# Designing a minibinder for a Paenibacillus gamma-glutamylcyclotransferase family protein

The surface this binder covers is a patch of beta strands bearing two tryptophans, bordered by a helix and by loops rich in acidic residues. It belongs to our target, a gamma-glutamylcyclotransferase family protein from Paenibacillus.

Target sequence: MPRGENPIWVFVYGTLLPGEINHGVLSPHALEWWPGAVRGHLVDVGPYPALVPGTDGRVTGQWVRIAPEGLRPLDELELFRGIEEPNEYERVWIKDLETGRAGWTYVWPDDRGFAVIPGGDWPSYRTARGEAKQVFRPGYLQF

Starting binder, 91 residues: MPRRLSDEEANAAMEALDAQLERRGLTDADLLAAVESGALPALPPSRRYSNVTVFARRVDGRAYAFNLYRSPDGSDLFYGPPEEVDPDALR

Predicted complex (target, then binder):
């Protein structure tokens, strides 16, 4: 039996968003964009945020339907290598807090001691902080 | 030993898991209780995160292993991408 065509959805909340430094990693594979939100908190790592999922809080972002080949470049950016690997971010299945749309996102399972971003909206927080510098991740300077 | 899935296979497996849980009326709380009681098979906990447990779970007749992440308050589960495992590795 042929496998049905299932859309692949990814929730993005940080440097992959439109107008953010790593958007170009995602945009070649993006088929549609929808506003969204998930439960949890963002923490301020400095050049980028991390989502810590949870039962309270609200993190604003976008659900992006992607071509299947688009997932690998995202895994490479986030340094997710697989189950029980030394990952920087973990890729997890999560659901939109209002619509129930489900798909993948990249998280830290805990806050690692970093401060919470009030309001859970990375672009607004970054702009209010006055940061104009580009955000670079180690190993990705040639994007 | 676990078999790596394509991204399409992993995505489909997660949708099948969601459908299975809905059909059975199972909640995250039910799954947490089953893991904690030992009623579900578990792999050794991840050493990187104290709130991560890896376990195998049958979905639509196939068996998968997942990274299982608990929210910091312990009330929710989030699943990493599955790998396929031998169903005989389950109880």
């Amino acid at each position: 039996m042929p496998r049905g065509e299932n859309p692949i959805w990814v929730f993005v909340y940080g440097t992959l968003l439109p107008g953010e430094i790593n958007h170009g990693v995602l945009s070649p594979h993006a088929l549609e964009w929808w506003p969204g939100a998930v439960r949890g908190h963002l923490v301020d790592v400095g050049p980028y945020p991390a989502l810590v999922p949870g039962t309270d809080g609200r993190v604003t972002g976008q659900w992006v339907r992607i071509a299947p080949e688009g997932l690998r470049p995202l895994d490479e950016l986030e340094l997710f290598r697989g189950i029980e690997e030394p990952n920087e971010y973990e890729r997890v299945w999560i659901k939109d807090l209002e619509t129930g749309r489900a798909g993948w996102t990249y998280v830290w399972p805990d806050d690692r001691g970093f401060a919470v971003i009030p309001g859970g909206d990375w672009p607004s927080y970054r702009t209010a902080r006055g940061e104009a510098k580009q955000v670079f991740r180690p190993g990705y300077l040639q994007f | 030993m676990p078999r790596r899935l394509s991204d399409e296979e992993a995505n489909a497996a997660m949708e099948a898991l969601d459908a299975q849980l809905e059909r059975r009326g199972l909640t995250d709380a039910d799954l947490l209780a089953a893991v904690e009681s030992g009623a579900l098979p578990a792999l050794p906990p991840s050493r990187r995160y104290s709130n991560v447990t890896v376990f195998a779970r049958r979905v639509d007749g196939r068996a998968y292993a997942f990274n299982l992440y608990r929210s910091p308050d312990g009330s929710d589960l989030f699943y990493g991408p599955p790998e396929e495992v031998d169903p005989d590795a389950l109880r």

None of these binders has been made or tested, and all structures and binding effects are predictions. Each variant is built from the working design, the best so far, and compared with it.

1. What happens if we combine M14W, in the binder's first helix, with R48M, in a loop? Predicted affinity falls sharply. Binder Met14 originally rests against target Trp93 and Trp104, while binder Arg48 forms a salt bridge with target Glu90 and a hydrogen bond to the Glu85 backbone. The variant cannot be placed reliably on the target, so we cannot read its contacts or blame either change alone.

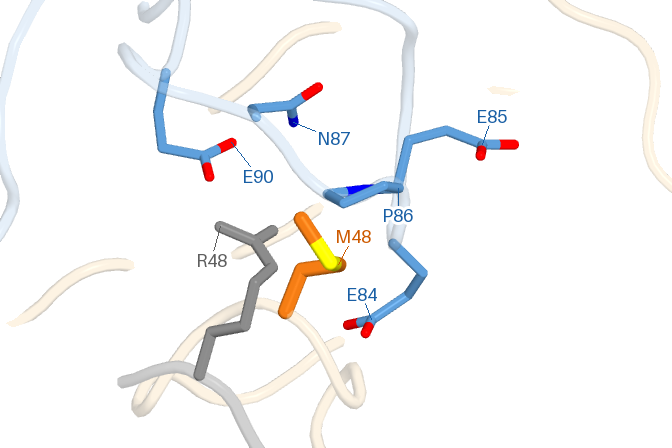
R48M near target Glu85 and Glu90, with the variant laid onto the earlier pose (old side chain gray, new one orange, target residues blue). Throughout, dashed lines are the polar contacts of just the one model drawn; the text goes by what most predictions agree on, which may be fewer bonds.

2. What about R48Q on its own? Predicted affinity holds about level. Glutamine gives up both of the arginine's polar contacts and lies against target Pro86, while binder Tyr49 gains a hydrogen bond to the backbone of target Asn87. The salt bridge appears replaceable, but we keep the starting design.

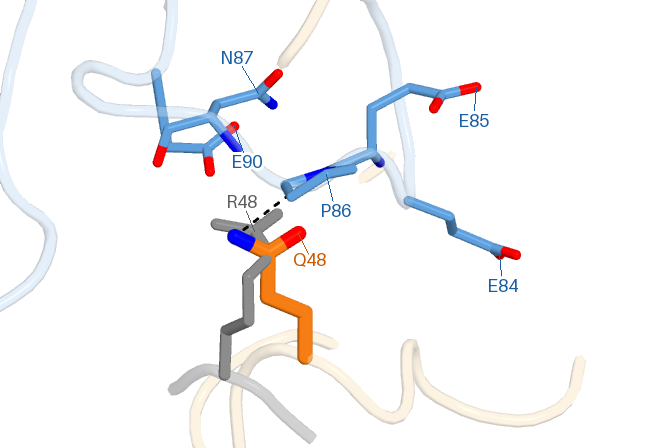
R48Q beside target Glu85, Pro86, Asn87 and Glu90.

3. How does the first helix respond to two hydrophobic side chains, D7V and N11F? This variant is a much poorer predicted binder. Binder Val7 touches target Ile8 and Leu71 but lacks the aspartate's salt bridge to target Arg91. Binder Phe11 meets target Asn6 and Trp93, losing the asparagine's hydrogen bonds to target Trp104 and the Pro7 backbone. Either loss could matter.

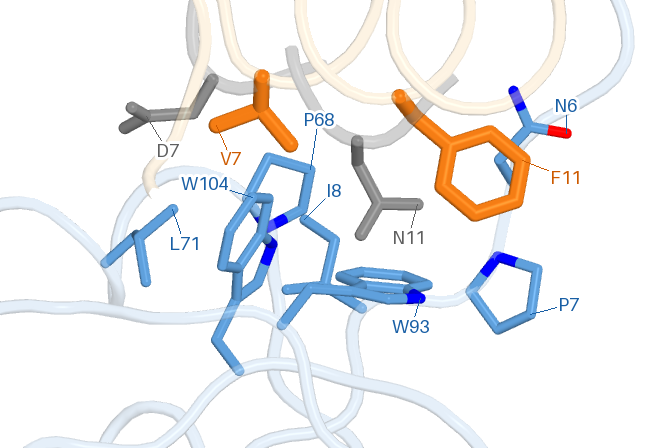
D7V and N11F with target Ile8, Leu71, Trp93 and Trp104.

4. Suppose we make Y79L in the third strand and P81Q in the following loop: what then? The pair is computed to be roughly neutral. Binder position 79 bonds to target Trp93 backbone to backbone, which leucine can also do. Binder Gln81 keeps the proline's contact with target Phe80, trades Trp104 for Ile83 and hydrogen-bonds to Arg91. Neither change is carried forward.

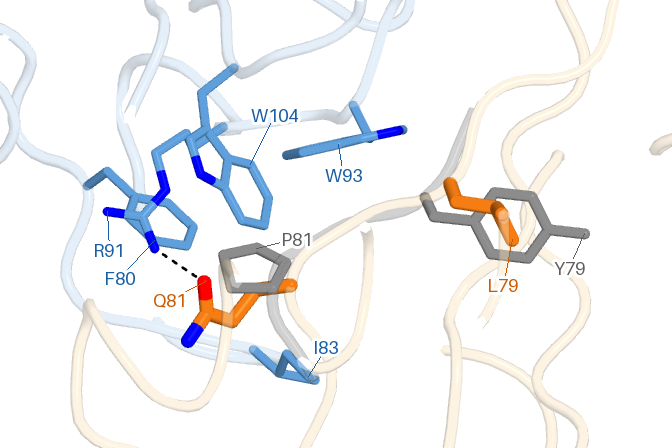
Y79L and P81Q with target Phe80, Ile83, Arg91 and Trp93.

5. What does M14W do alone? It is predicted to weaken binding greatly. The tryptophan touches target Trp93 and Trp104 just as methionine does, so the partners do not explain the result. Perhaps a rigid double ring fits them less well than a flexible chain. This change could account for the first variant's result.

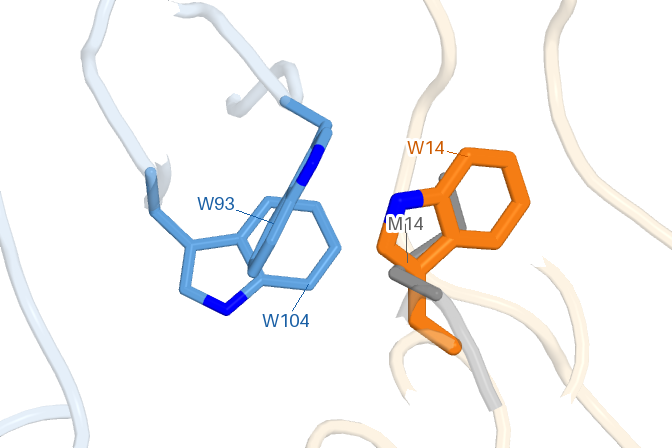
M14W against target Trp93 and Trp104.

6. Where do D7Y and Q20E, both in the first helix, take us? Predicted affinity rises, and both enter the working design. Binder Asp7 pairs with target Arg91 but sits near the like charge of target Asp75. Tyrosine hydrogen-bonds to that aspartate instead and lies against target Leu71, Arg72 and Arg91. Binder position 20 has no lasting target contact, making tyrosine the likelier cause, although it is not isolated.

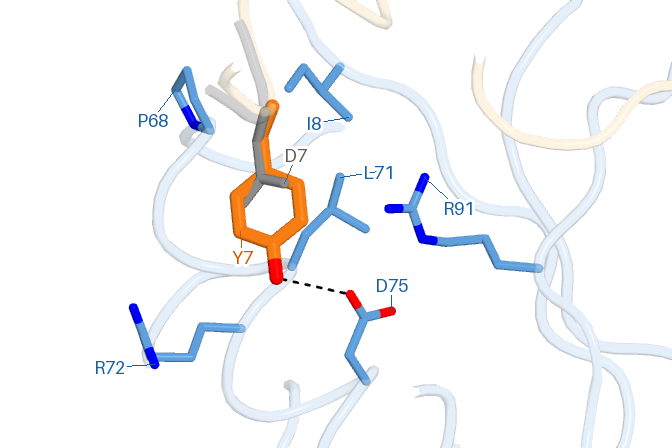
D7Y among target Leu71, Arg72, Asp75 and Arg91.

7. And if Y7D comes with A33D, in the second helix? The variant is inferior by the score. Binder Asp7 regains its salt bridge to target Arg91, along with its closeness to target Asp75. Binder position 33 makes no steady contact. The result fits a preference for tyrosine, though A33D may contribute.

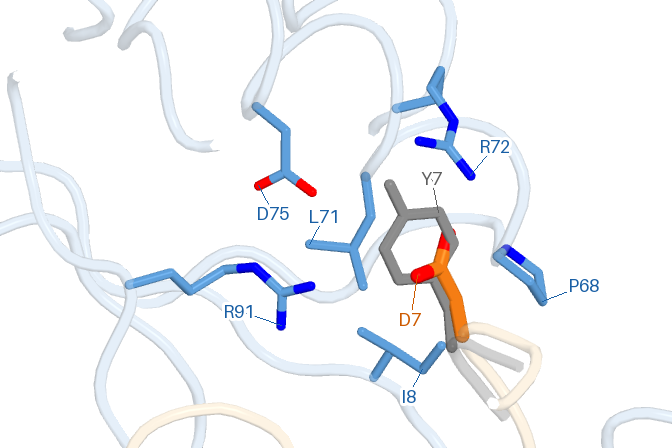
Y7D among target Leu71, Arg72, Asp75 and Arg91.

8. What should we expect from Y49F in a loop and F78L in the third strand? Together they are computed to be unfavorable. Without its hydroxyl, binder residue 49 loses a hydrogen bond to target Glu90, and it also leaves target Pro109. Binder Leu78 keeps target Pro53 and Val92 but exchanges Pro109 for Ile94. We cannot separate the two effects.

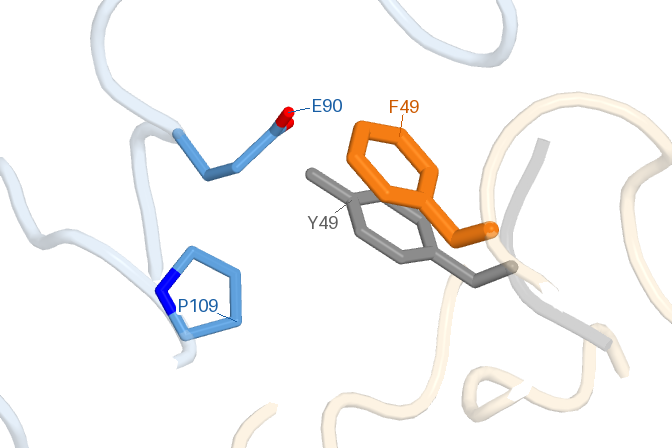
Y49F beside target Glu90 and Pro109.

9. How does N11I fare in the first helix? Predicted affinity falls steeply. Isoleucine only grazes the target, and its side chain cannot make the asparagine's hydrogen bonds to target Trp104 and the Pro7 backbone. Farther along the helix, binder Asp18 loses its salt bridge to target Lys95. The small amide probably helps seat this helix.

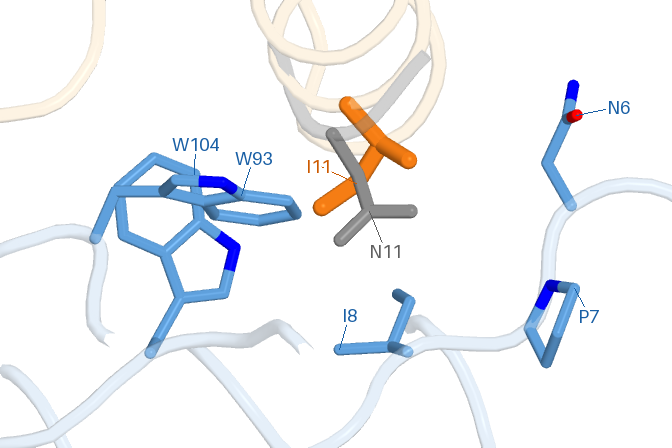
N11I near target Pro7, Ile8, Trp93 and Trp104.

10. What comes of putting a charge in the third strand with F78R? We get a poorer predicted binder. Like leucine, arginine touches target Pro53, Val92 and Ile94 and loses Pro109. These nonpolar neighbors offer its charge no partner, which may be why phenylalanine is preferred.

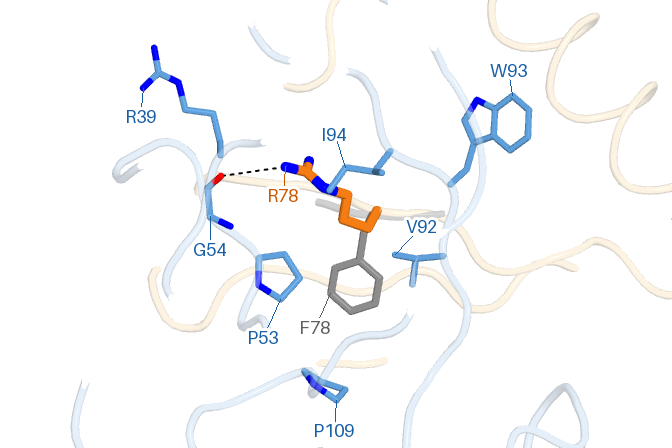
F78R with target Pro53, Val92, Ile94 and Pro109.

11. Does exchanging similarly sized hydrophobic side chains, as in M14I, matter? It is predicted to weaken binding. Target Trp93 and Trp104 again remain in contact. Since both a bulky ring and a branched chain do worse here, we can infer that methionine's slender, flexible shape counts.

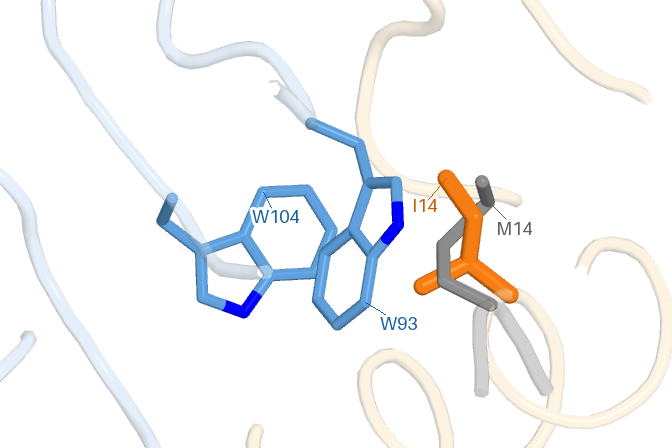
M14I against target Trp93 and Trp104.

12. What is the effect of Y69M, in the second strand? Predicted affinity scarcely moves. In this working design, binder Tyr69 only brushes target Ile83, and methionine makes similarly faint contact with Ile83 and Glu90. There seems little to lose or gain, and tyrosine stays.

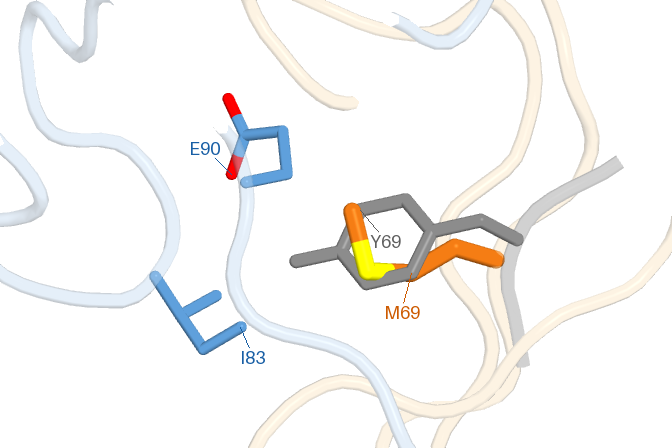
Y69M near target Ile83 and Glu90.

13. What if we shorten two side chains, with E8D in the first helix and S71G in a loop? The variant is about equal by the score and is set aside. Binder Glu8 skims target Asn6, whereas aspartate rests on target Pro68. Binder position 71 has no steady partner either way.

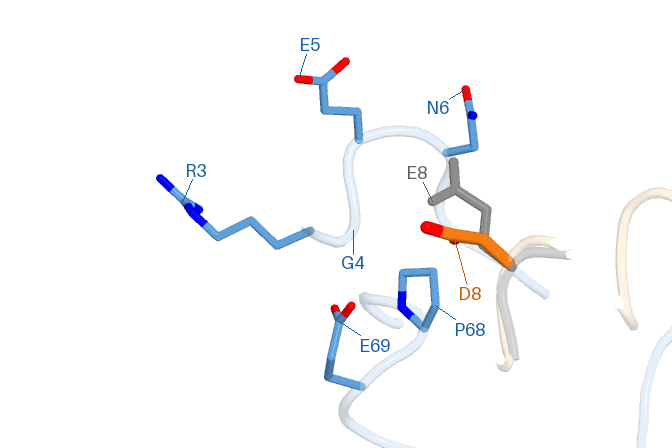
E8D near target Asn6 and Pro68.

14. How about A39E, in a loop? Predicted affinity rises sharply, and the change joins the working design. Neither alanine nor glutamate makes lasting contact with the target, so there is no direct explanation. Elsewhere, binder Tyr7, Tyr69 and Pro72 gain contacts with target Pro68, Pro109 and Val52, respectively, suggesting an indirect effect on how the binder sits.

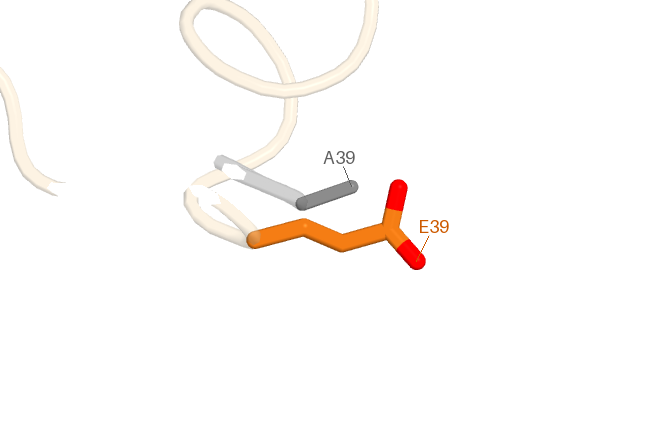
A39E, with no target residue close enough to be drawn.

15. What follows from removing a hydroxyl in the third strand with Y79F? The change is computed to be strongly unfavorable. The backbone bond to target Trp93 survives, leaving no local explanation, though binder Arg47 and Arg48 lose contacts with target Glu84. Leucine is tolerated here alongside P81Q in the starting design, so we cannot call the hydroxyl essential.

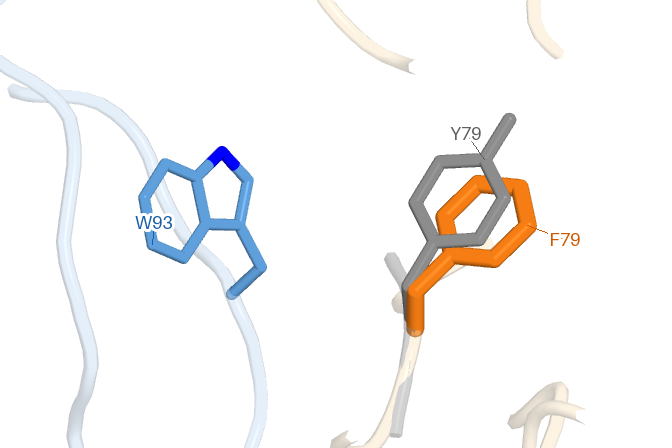
Y79F beside target Trp93.

16. What does D18S do in the first helix? It yields a far poorer predicted binder. Serine preserves the hydrogen bond to target Trp93 but loses the salt bridge to target Lys95. The negative charge probably matters, although other contacts also disappear, including the salt bridge from binder Arg4 to target Glu85.

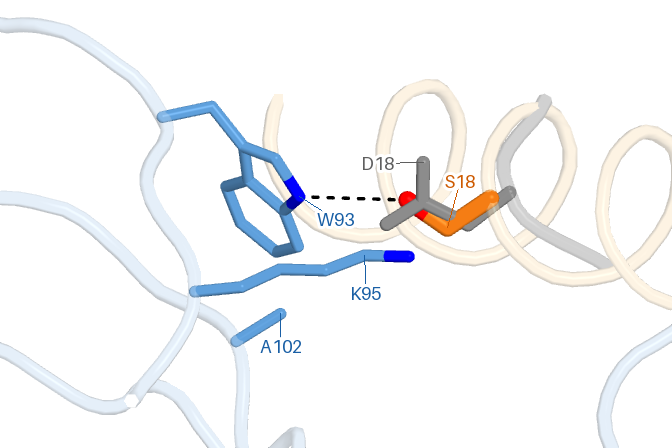
D18S with target Trp93, Lys95 and Ala102.

17. How does F78R behave now that A39E is present? It is predicted to weaken binding severely. Arginine retains target Pro53 and Val92, adds Ile94 and hydrogen-bonds to the Gly54 backbone. Those additions apparently fail to repay the cost of replacing an aromatic ring with a charge on a nonpolar patch.

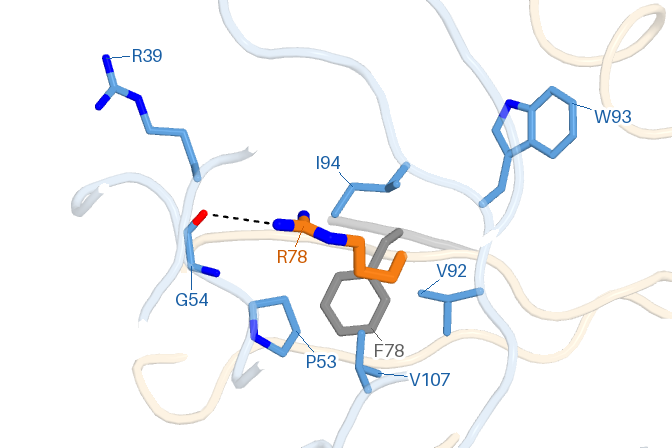
F78R with target Pro53, Gly54, Val92 and Ile94.

18. What do we get from Y69F, in the second strand? The variant is far inferior by the score. Phenylalanine keeps the tyrosine's contacts with target Val92 and Pro109 and adds Glu90, while binder Tyr49 loses its hydrogen bond to that glutamate. This rearrangement may matter. Methionine also lacks a hydroxyl yet is tolerated before A39E, so the sensitivity seems to depend on context.

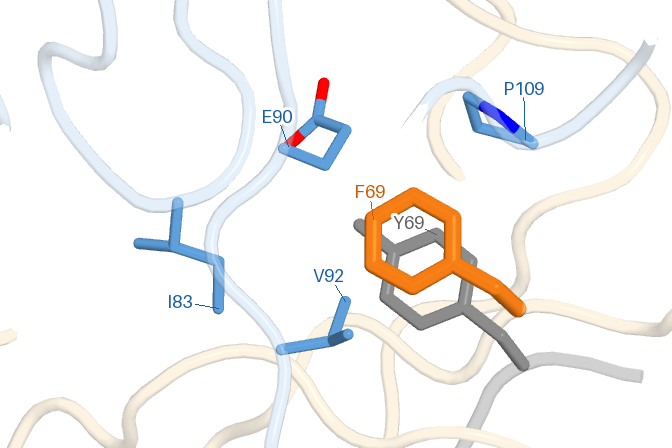
Y69F near target Glu90, Val92 and Pro109.

The best design overall carries D7Y, Q20E and A39E, and is a far better predicted binder than the starting one.

Its sequence: MPRRLSYEEANAAMEALDAELERRGLTDADLLAAVESGELPALPPSRRYSNVTVFARRVDGRAYAFNLYRSPDGSDLFYGPPEEVDPDALR

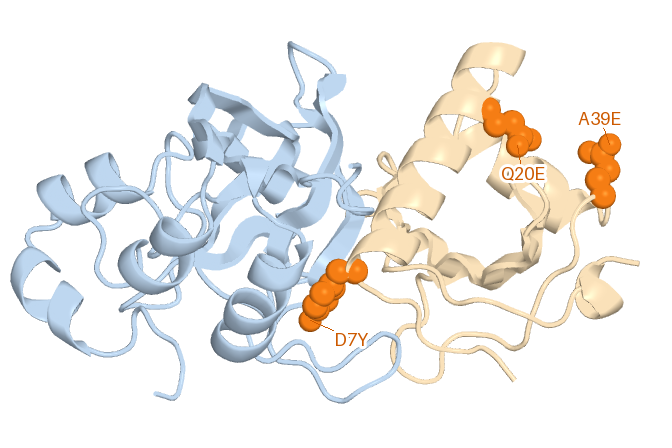
The final complex, with the target pale blue, the binder pale orange and side chains that differ from the start as orange spheres.

So what does this target want? Along the binder's first helix, the predictions favor tyrosine at position 7 beside target Asp75, a small hydrogen-bonding amide at 11, flexible methionine at 14 against target Trp93 and Trp104, and a carboxylate at 18 for target Lys95. In the binder's strands, they favor phenylalanine at 78 against target Pro53 and Val92 and, in the final setting, tyrosines at 69 and 79, the latter pairing its backbone with target Trp93. They also favor glutamate at binder position 39, for reasons that remain unclear.

Binder position 48 appears more forgiving, as do 8, 71 and 81 in the combinations tried. The predictions argue against hydrophobic replacements at 11, bulky or branched ones at 14, loss of the charge at 18, arginine at 78, and phenylalanine at 69 or 79.